# Reading a minibinder's interface with dihydrodipicolinate reductase

The starting design is an 84-residue minibinder that lays its first strand alongside a strand of its target, dihydrodipicolinate reductase from Enterobacterales, and rests its helix against a target helix.

Target sequence, possibly one domain of the enzyme: MHDANIRVAIAGAGGRMGRQLIQAALALEGVQLGAALEREGSSLLGSDAGELAGAGKTGVTVQSSLDAVKDDFDVFIDFTRPEGTLNHLAFCRQHGKGW

Starting binder: EPKEELLYIINVYPKGSYLVLRAEIWKNKKKNEYIMYVYIVPADEDKEGFFEYYDEYYELKYSYESSSLREIEKEILKKVRELL

Modelled complex:
Amino acid sequence: MHDANIRVAIAGAGGRMGRQLIQAALALEGVQLGAALEREGSSLLGSDAGELAGAGKTGVTVQSSLDAVKDDFDVFIDFTRPEGTLNHLAFCRQHGKGW
Amino acid sequence: EPKEELLYIINVYPKGSYLVLRAEIWKNKKKNEYIMYVYIVPADEDKEGFFEYYDEYYELKYSYESSSLREIEKEILKKVRELL
Repeated sequence: MHDANIRVAIAGAGGRMGRQLIQAALALEGVQLGAALEREGSSLLGSDAGELAGAGKTGVTVQSSLDAVKDDFDVFIDFTRPEGTLNHLAFCRQHGKGW
Repeated sequence: EPKEELLYIINVYPKGSYLVLRAEIWKNKKKNEYIMYVYIVPADEDKEGFFEYYDEYYELKYSYESSSLREIEKEILKKVRELL
């Protein structure tokens, strides 16, 4: 692909920080919103991430499964406490696709 | 007595890497300003299948100060592109 953009997956997409990171990803040259995530059971699942962030429709829907979006991002971003970080590192390591 | 309060940790996990880009966002309690410290942190799987950060190997890459969280968040995304 010739996009040359870095595709980011953003955890906690419905939270204040998540919405701000989505807005930033949509505004920056060279960066692309690849995926948006929330916890299973969230009422936000299936919502458009751009609309959720107030930035207009993007076609990226909020998902609860990293497996469902594993091919849609180059980097994963979270903003949780350290223990949540370890689980995300293990996933990215195991599915570390050099792309 | 600390003049800064840690608000968030933003972690960036490049796929296929043992390195984590860790951004600590701090707020100055006396000023309406935020400071982001960005580190490269190696992490590895321990013998029980849990990952641990190697604290003694933290490498501060840069820091960034702004009165705007929005500018802080743009900066980390901009640096992700540059550091990868």

Binder Asn11, Tyr13 and Lys15 pair their backbones with target Asp78, Phe76 and Asp74, respectively. On the binder's helix, Glu73 and Leu77 cover a target surface running from Met17 to Leu28. Below, residues belong to the binder unless assigned to the target.

Nothing here has been measured: all structures and binding effects are computed predictions. Each candidate is compared with the parent sequence, the best design so far, and its mutations are kept only if it improves on that parent.

## The paired strand and its surroundings

Q: What do Tyr13→Phe, Arg70→Glu and Arg81→Lys do together?

A: They are predicted to weaken binding. Phe13 keeps the backbone pairing but, lacking a hydroxyl, loses hydrogen bonds to target Asp78 and Thr85. Packing against target His88, Leu89 and Cys92 also disappears. Glu70 only grazes the target and Lys81 adds target Ile6, so position 13 is a plausible, unproven cause.

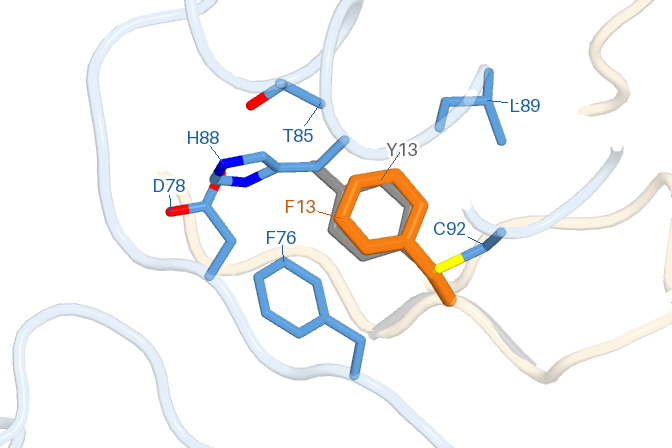
Tyr13→Phe, old side chain gray and new orange, with target residues including Phe76, Asp78 and Thr85 in blue. Each close-up shows one of several predicted models, with close polar atoms joined by dashes; the text goes by what most predictions agree on, which may be fewer bonds.

Q: How does a candidate with Val12→Glu, Lys15→Ala and Glu52→Gln fare?

A: It is predicted to bind far more weakly, and has no reliable pose. In the parent sequence, Val12 lies against target Val75 and Ile77, Lys15 hydrogen-bonds to the backbone of target Lys70 and Phe73, and Glu52 makes no lasting contact. Putting a charge against hydrophobic side chains may be especially costly.

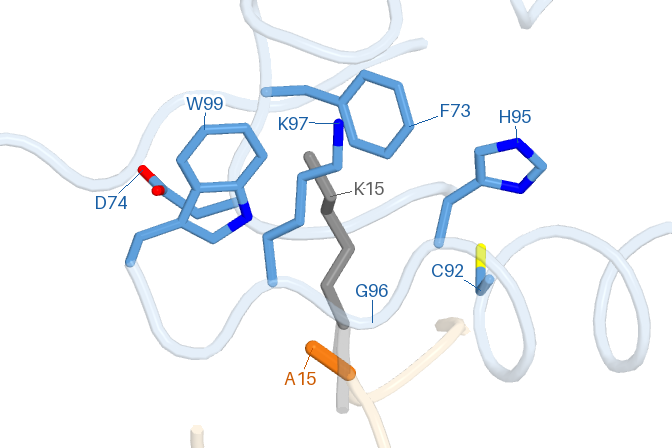
Lys15→Ala, overlaid on the parent's pose, near target Phe73, Asp74 and Trp99.

Q: What follows from Val12→Trp, Tyr13→Met and Tyr53→His?

A: Predicted binding weakens sharply, and the binder cannot be placed with confidence. Tyr53 has no regular partner, so suspicion falls on the strand: tryptophan may crowd target Val75 and Ile77, while methionine removes the ring that meets target Phe76.

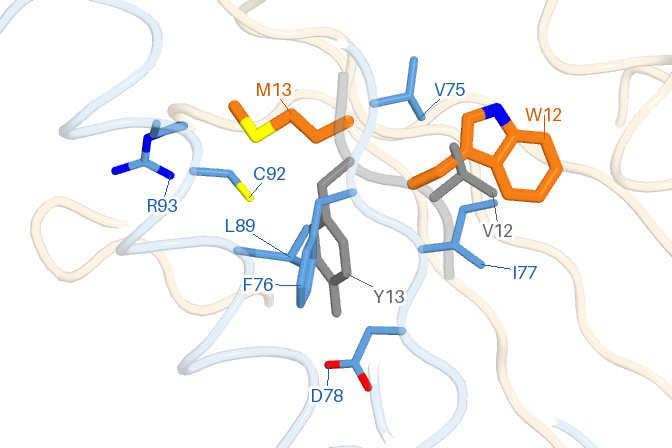
Val12→Trp and Tyr13→Met with target Val75, Phe76, Ile77 and Asp78.

Q: What is the effect of Ser17→Arg and Val80→Thr?

A: Binding is predicted to stay about the same. Neither residue at 17 engages the target, and threonine, similar in shape to valine, preserves the contact with target Val75.

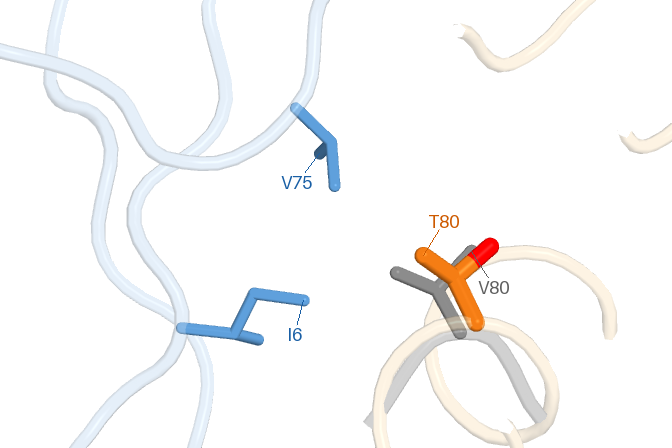
Val80→Thr, with the parent overlaid on the new pose, beside target Ile6 and Val75.

Q: What happens with Tyr13→Met and Lys15→Glu?

A: The pair is predicted to weaken binding greatly. No dependable pose emerges, but the parent suggests two reasons: the ring against target Phe76 is gone, and a negative charge replaces a positive one beside target Asp74.

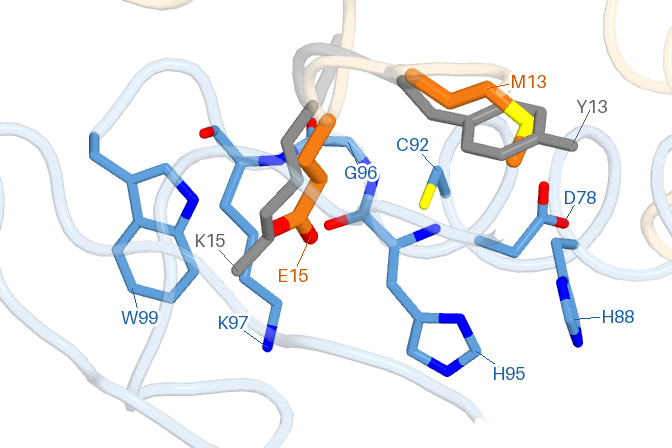
Tyr13→Met and Lys15→Glu, overlaid on the parent's pose, near target Asp78, Cys92 and Trp99.

Q: How do Ile9→Val, Asn11→Gln and Tyr53→Glu affect binding?

A: This candidate is predicted to bind more weakly. Val9 gains a backbone hydrogen bond to target Thr80 but lacks isoleucine's contact with target Pro82. Gln11 stays paired while losing side-chain bonds to target Asp78 and Thr85, and Tyr13 loses its bond to that same aspartate. Glu53 remains unengaged. The strand's losses may together outweigh its gain.

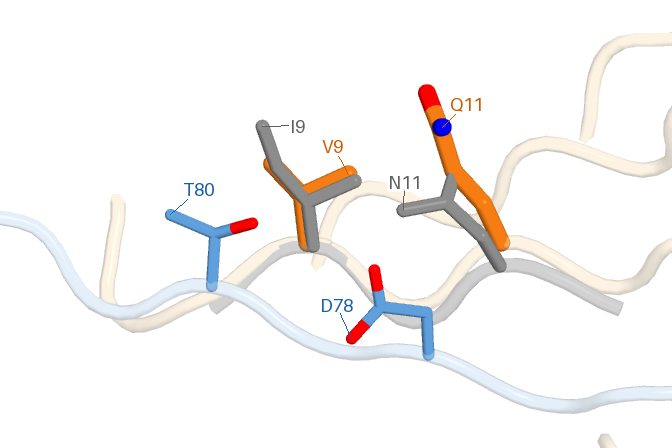
Ile9→Val and Asn11→Gln, with the parent overlaid on the new pose, beside target Asp78 and Thr80.

## The helix face

Q: What comes of Tyr18→Pro with Glu73→Leu?

A: Predicted binding hardly changes. Leu73 meets the same target residues as glutamate: Met17, Gln20 and Leu21. The pose shifts, contacts with target Arg93 and Gly30 lapse, and Arg70 gains a hydrogen bond to target Gln23, perhaps an even trade.

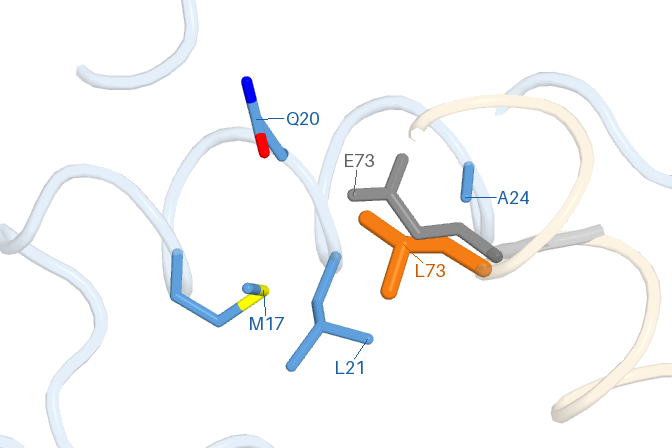
Glu73→Leu, with the parent overlaid on the new pose, facing target Met17, Gln20, Leu21 and Ala24.

Q: How does the binder respond to Ile10→Met and Leu77→Gln?

A: It is predicted to bind more weakly. Leu77 covers target Ala24, Ala25 and Leu28, whereas Gln77 merely brushes target Gln20 and Leu21. Met10 gains packing against target Ile77 and Phe79, but the binder shifts and Val12 leaves target Val75. A polar amide probably suits leucine's hydrophobic patch poorly, though Met10 could share the blame.

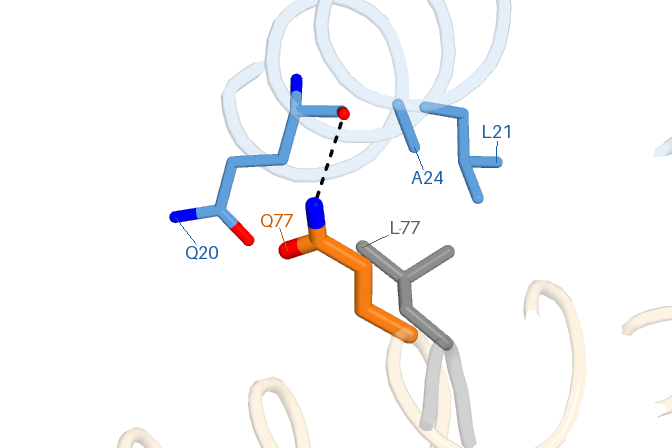
Leu77→Gln, with the parent overlaid on the new pose, near target Gln20, Leu21 and Ala24.

## Across the strands, loops and helix

Q: What do Lys15→Gln and Val20→Ile bring?

A: They leave predicted binding roughly unchanged. Gln15 retains the hydrogen bonds to the backbone of target Lys70, Phe73 and Asp74, while Ile20 reaches target Leu89. Donating hydrogen bonds may matter more at position 15 than carrying a positive charge.

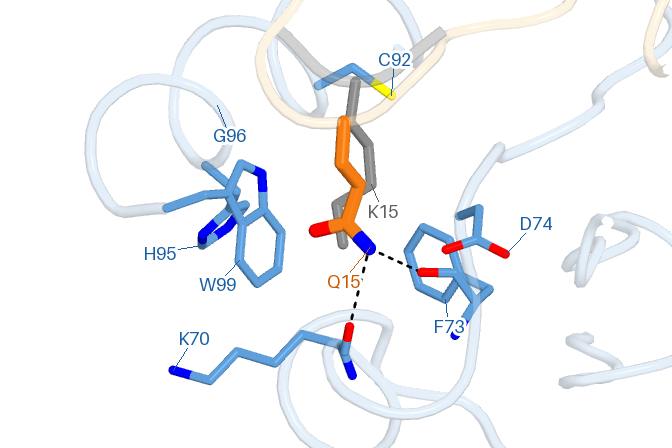
Lys15→Gln beside target Lys70, Phe73 and Asp74.

Q: Where do Asn11→Glu, Ser17→Lys and Arg81→Glu lead?

A: Together they are predicted to weaken binding. Glu11 keeps its backbone pairing but loses the side-chain bonds to target Asp78 and Thr85, and Tyr13 also lets go of the aspartate. Repulsion between neighbouring acids is one possible explanation. Lys17 finds no partner, and Glu81 touches target Ile6 as well as Gly30.

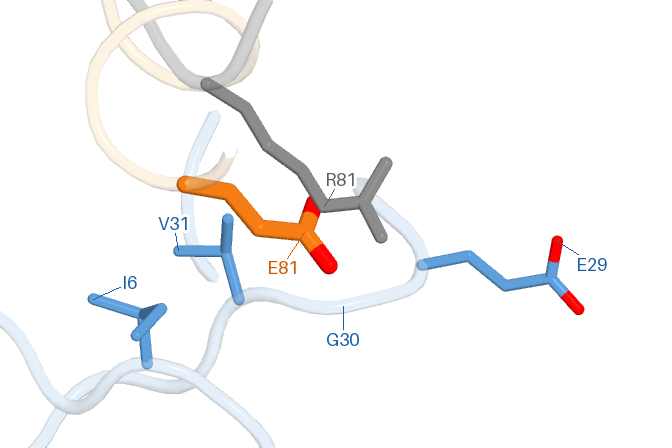
Arg81→Glu near target Ile6, Glu29, Gly30 and Val31.

Q: What is the result of Val12→Ile and Arg70→Leu?

A: They are predicted to strengthen binding, and both enter the parent sequence. Ile12 keeps target Val75 and Ile77 as partners. Where Arg70 only skims target Gln23, Leu70 settles against target Ala24, and Lys74 picks up target Leu28. Better hydrophobic fit at either site may outweigh the contacts lost between Glu73 and target Met17 and between Arg81 and target Gly30.

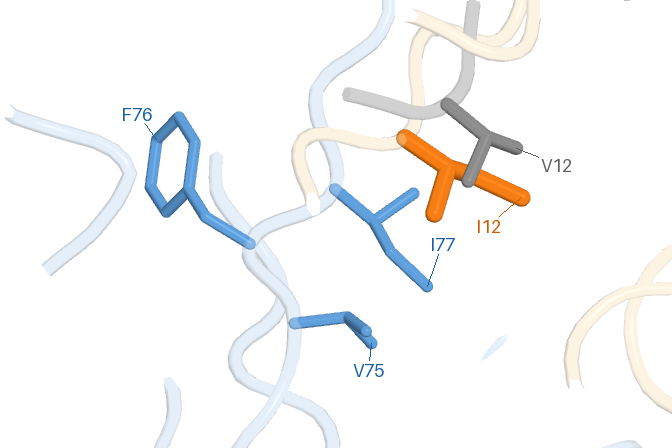
Val12→Ile against target Val75, Phe76 and Ile77.

Q: How do Tyr13→Val and Phe50→Glu compare with this parent?

A: The candidate is predicted to bind more weakly. Val13 stays paired and touches target Cys92, but gives up tyrosine's side-chain contacts with target Phe76 and Asp78. Asn11 also loses a hydrogen bond to that aspartate. Position 50 has no consistent contact before or after, making the missing ring at 13 the likelier cause.

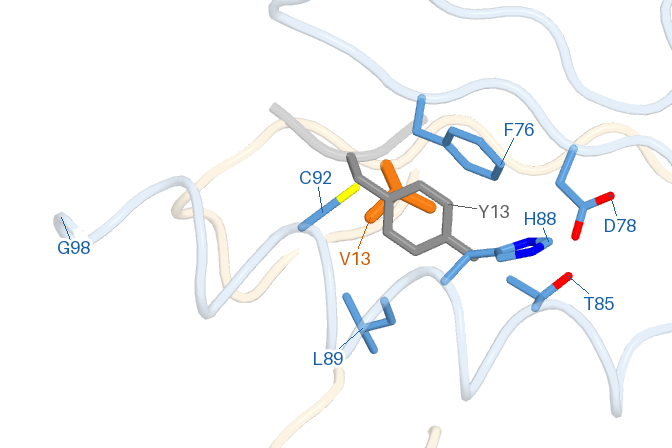
Tyr13→Val among target Phe76, Asp78 and Cys92.

Q: What about Tyr18→Pro, Ala43→Gly and Tyr54→Phe?

A: Binding is predicted to hold level. In this parent, positions 18 and 43 have no persistent partners and Tyr54 scarcely reaches target Leu89, so there is probably little to lose. None of the replacements engages the target.

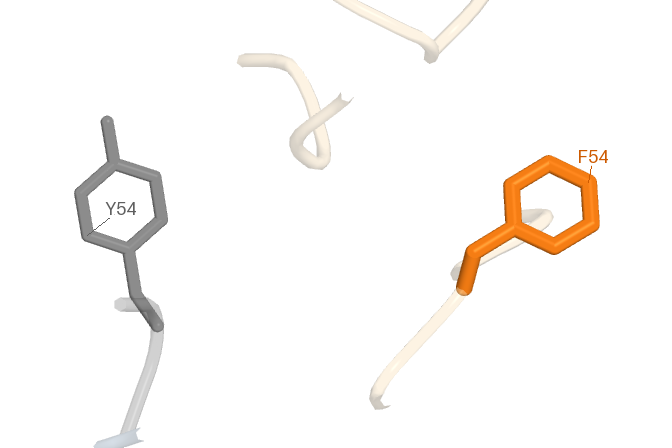
Tyr54→Phe, with no target residue close enough to draw.

Q: What happens when Ile12→Asn, Tyr13→Phe and Pro14→Thr are combined?

A: Much weaker binding is predicted, with no trustworthy pose. In the parent sequence, Ile12 and Pro14 both touch target Val75, and Tyr13 hydrogen-bonds to target Asp78. Making that hydrophobic contact polar while removing the hydroxyl plausibly undermines the strand's fit.

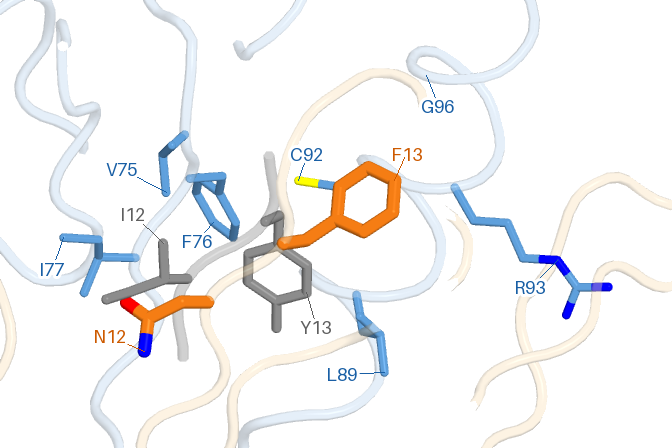
Ile12→Asn and Tyr13→Phe with target Val75, Phe76 and Ile77.

Q: How do Tyr8→Leu and Ile9→Gln fare?

A: These mutations are predicted to weaken binding. Leu8 keeps target Met17 and adds target Phe79, while Gln9 adds a hydrogen bond to its existing backbone partner, target Thr80. Ile12 loses target Val75, but overall the contacts do not explain the result.

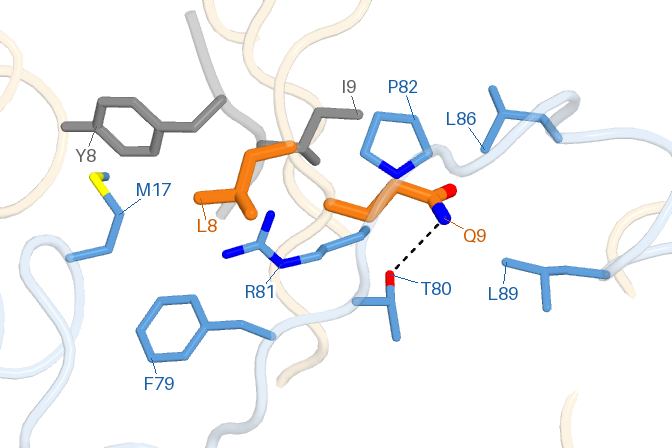
Tyr8→Leu and Ile9→Gln near target Met17, Phe79, Thr80 and Pro82.

## The helix and its neighbours

Q: What do Asn11→Val and Glu73→Val do?

A: The candidate is predicted to bind about as tightly as its parent. In a shifted pose, Val73 gives up a hydrogen bond to the backbone of target Leu21 but adds packing against target Met17 and Ala24. Val11 stays paired and touches target Leu86, while positions 11 and 13 lose their side-chain bonds to target Asp78. Gains and losses may cancel.

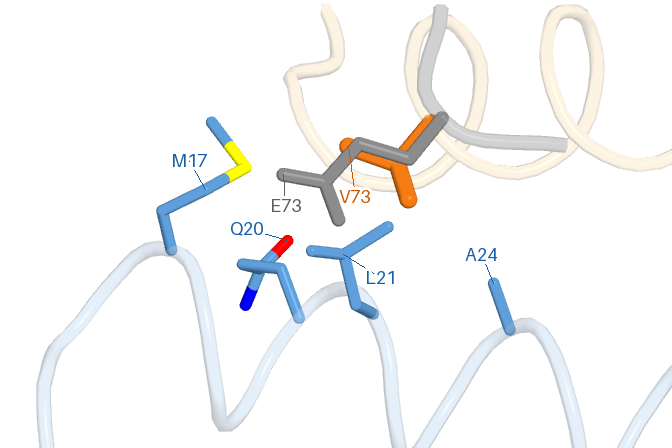
Glu73→Val facing target Met17, Gln20, Leu21 and Ala24.

Q: What effect do Pro42→Gln and Lys78→Gln have?

A: Little difference in binding is predicted. Position 42 stays out of the interface, and Gln78 rests against target Leu28 as lysine does, suggesting that this contact needs no charge.

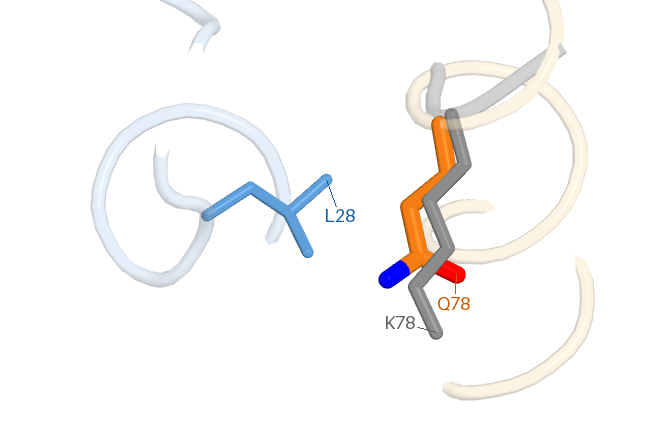
Lys78→Gln beside target Leu28.

Q: What follows from Tyr58→Arg, Leu69→Met and Glu73→Val?

A: This candidate is predicted to bind more tightly, and all three mutations are kept. Met69 lies against target Met17 and Gln20, which Leu69 hardly reaches. Val73 again adds target Met17 and Ala24, while position 58 stays unengaged. As the pose shifts, Ile10 gains target Met17 and Phe50 gains target Gln94, though Ile12 loses target Val75 and Tyr13 loses target Asp78. Broader helix packing is a reasonable explanation, but no mutation can be credited alone.

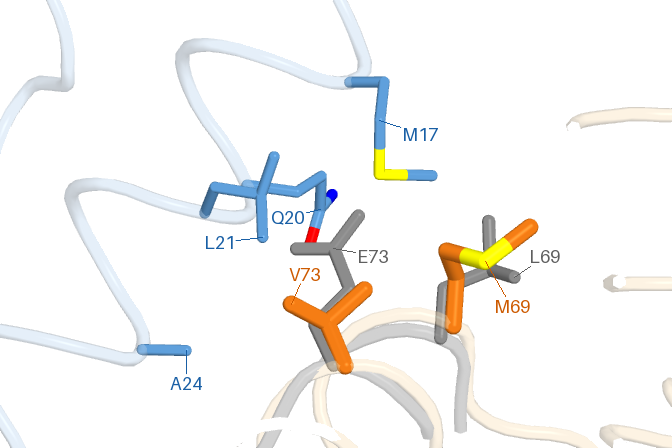
Leu69→Met and Glu73→Val against target Met17, Gln20, Leu21 and Ala24.

## The whole interface

The best design carries Val12→Ile, Tyr58→Arg, Leu69→Met, Arg70→Leu and Glu73→Val. Its interface is modelled with confidence, and it is predicted to bind far more tightly than the starting design.

Best design: EPKEELLYIINIYPKGSYLVLRAEIWKNKKKNEYIMYVYIVPADEDKEGFFEYYDEYRELKYSYESSSMLEIVKEILKKVRELL

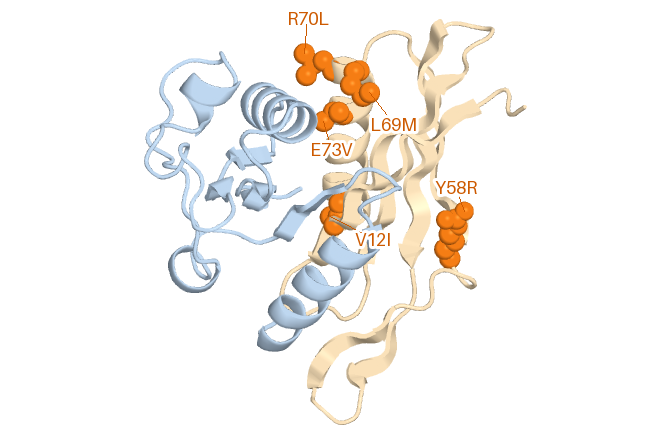
The final complex, with the target pale blue, the binder pale orange and side chains that differ from the start as orange spheres.

The predictions favor a binder whose positions 9, 11, 13 and 15 pair with the backbone of target Thr80, Asp78, Phe76 and Asp74. Side-chain preferences are inferences, since mutations always come in groups. They point to valine or isoleucine at 12 against target Ile77, tyrosine at 13 against target Phe76, Cys92 and Trp99, and a hydrogen-bond donor such as lysine or glutamine at 15. Side-chain bonds to target Asp78 appear dispensable, as the best design lacks them.

Along the helix, the predictions favor hydrophobic residues at 69, 70, 73 and 77, together covering the target surface from Met17 to Leu28. At the rim, Asp46 forms a salt bridge with target Arg93, and Phe50 packs alongside. The predictions disfavor candidates that replace Tyr13 or change Tyr8 and Ile9 together, and those with polar or very bulky residues at 12, glutamine or glutamate at 11, alanine or glutamate at 15, or glutamine at 77.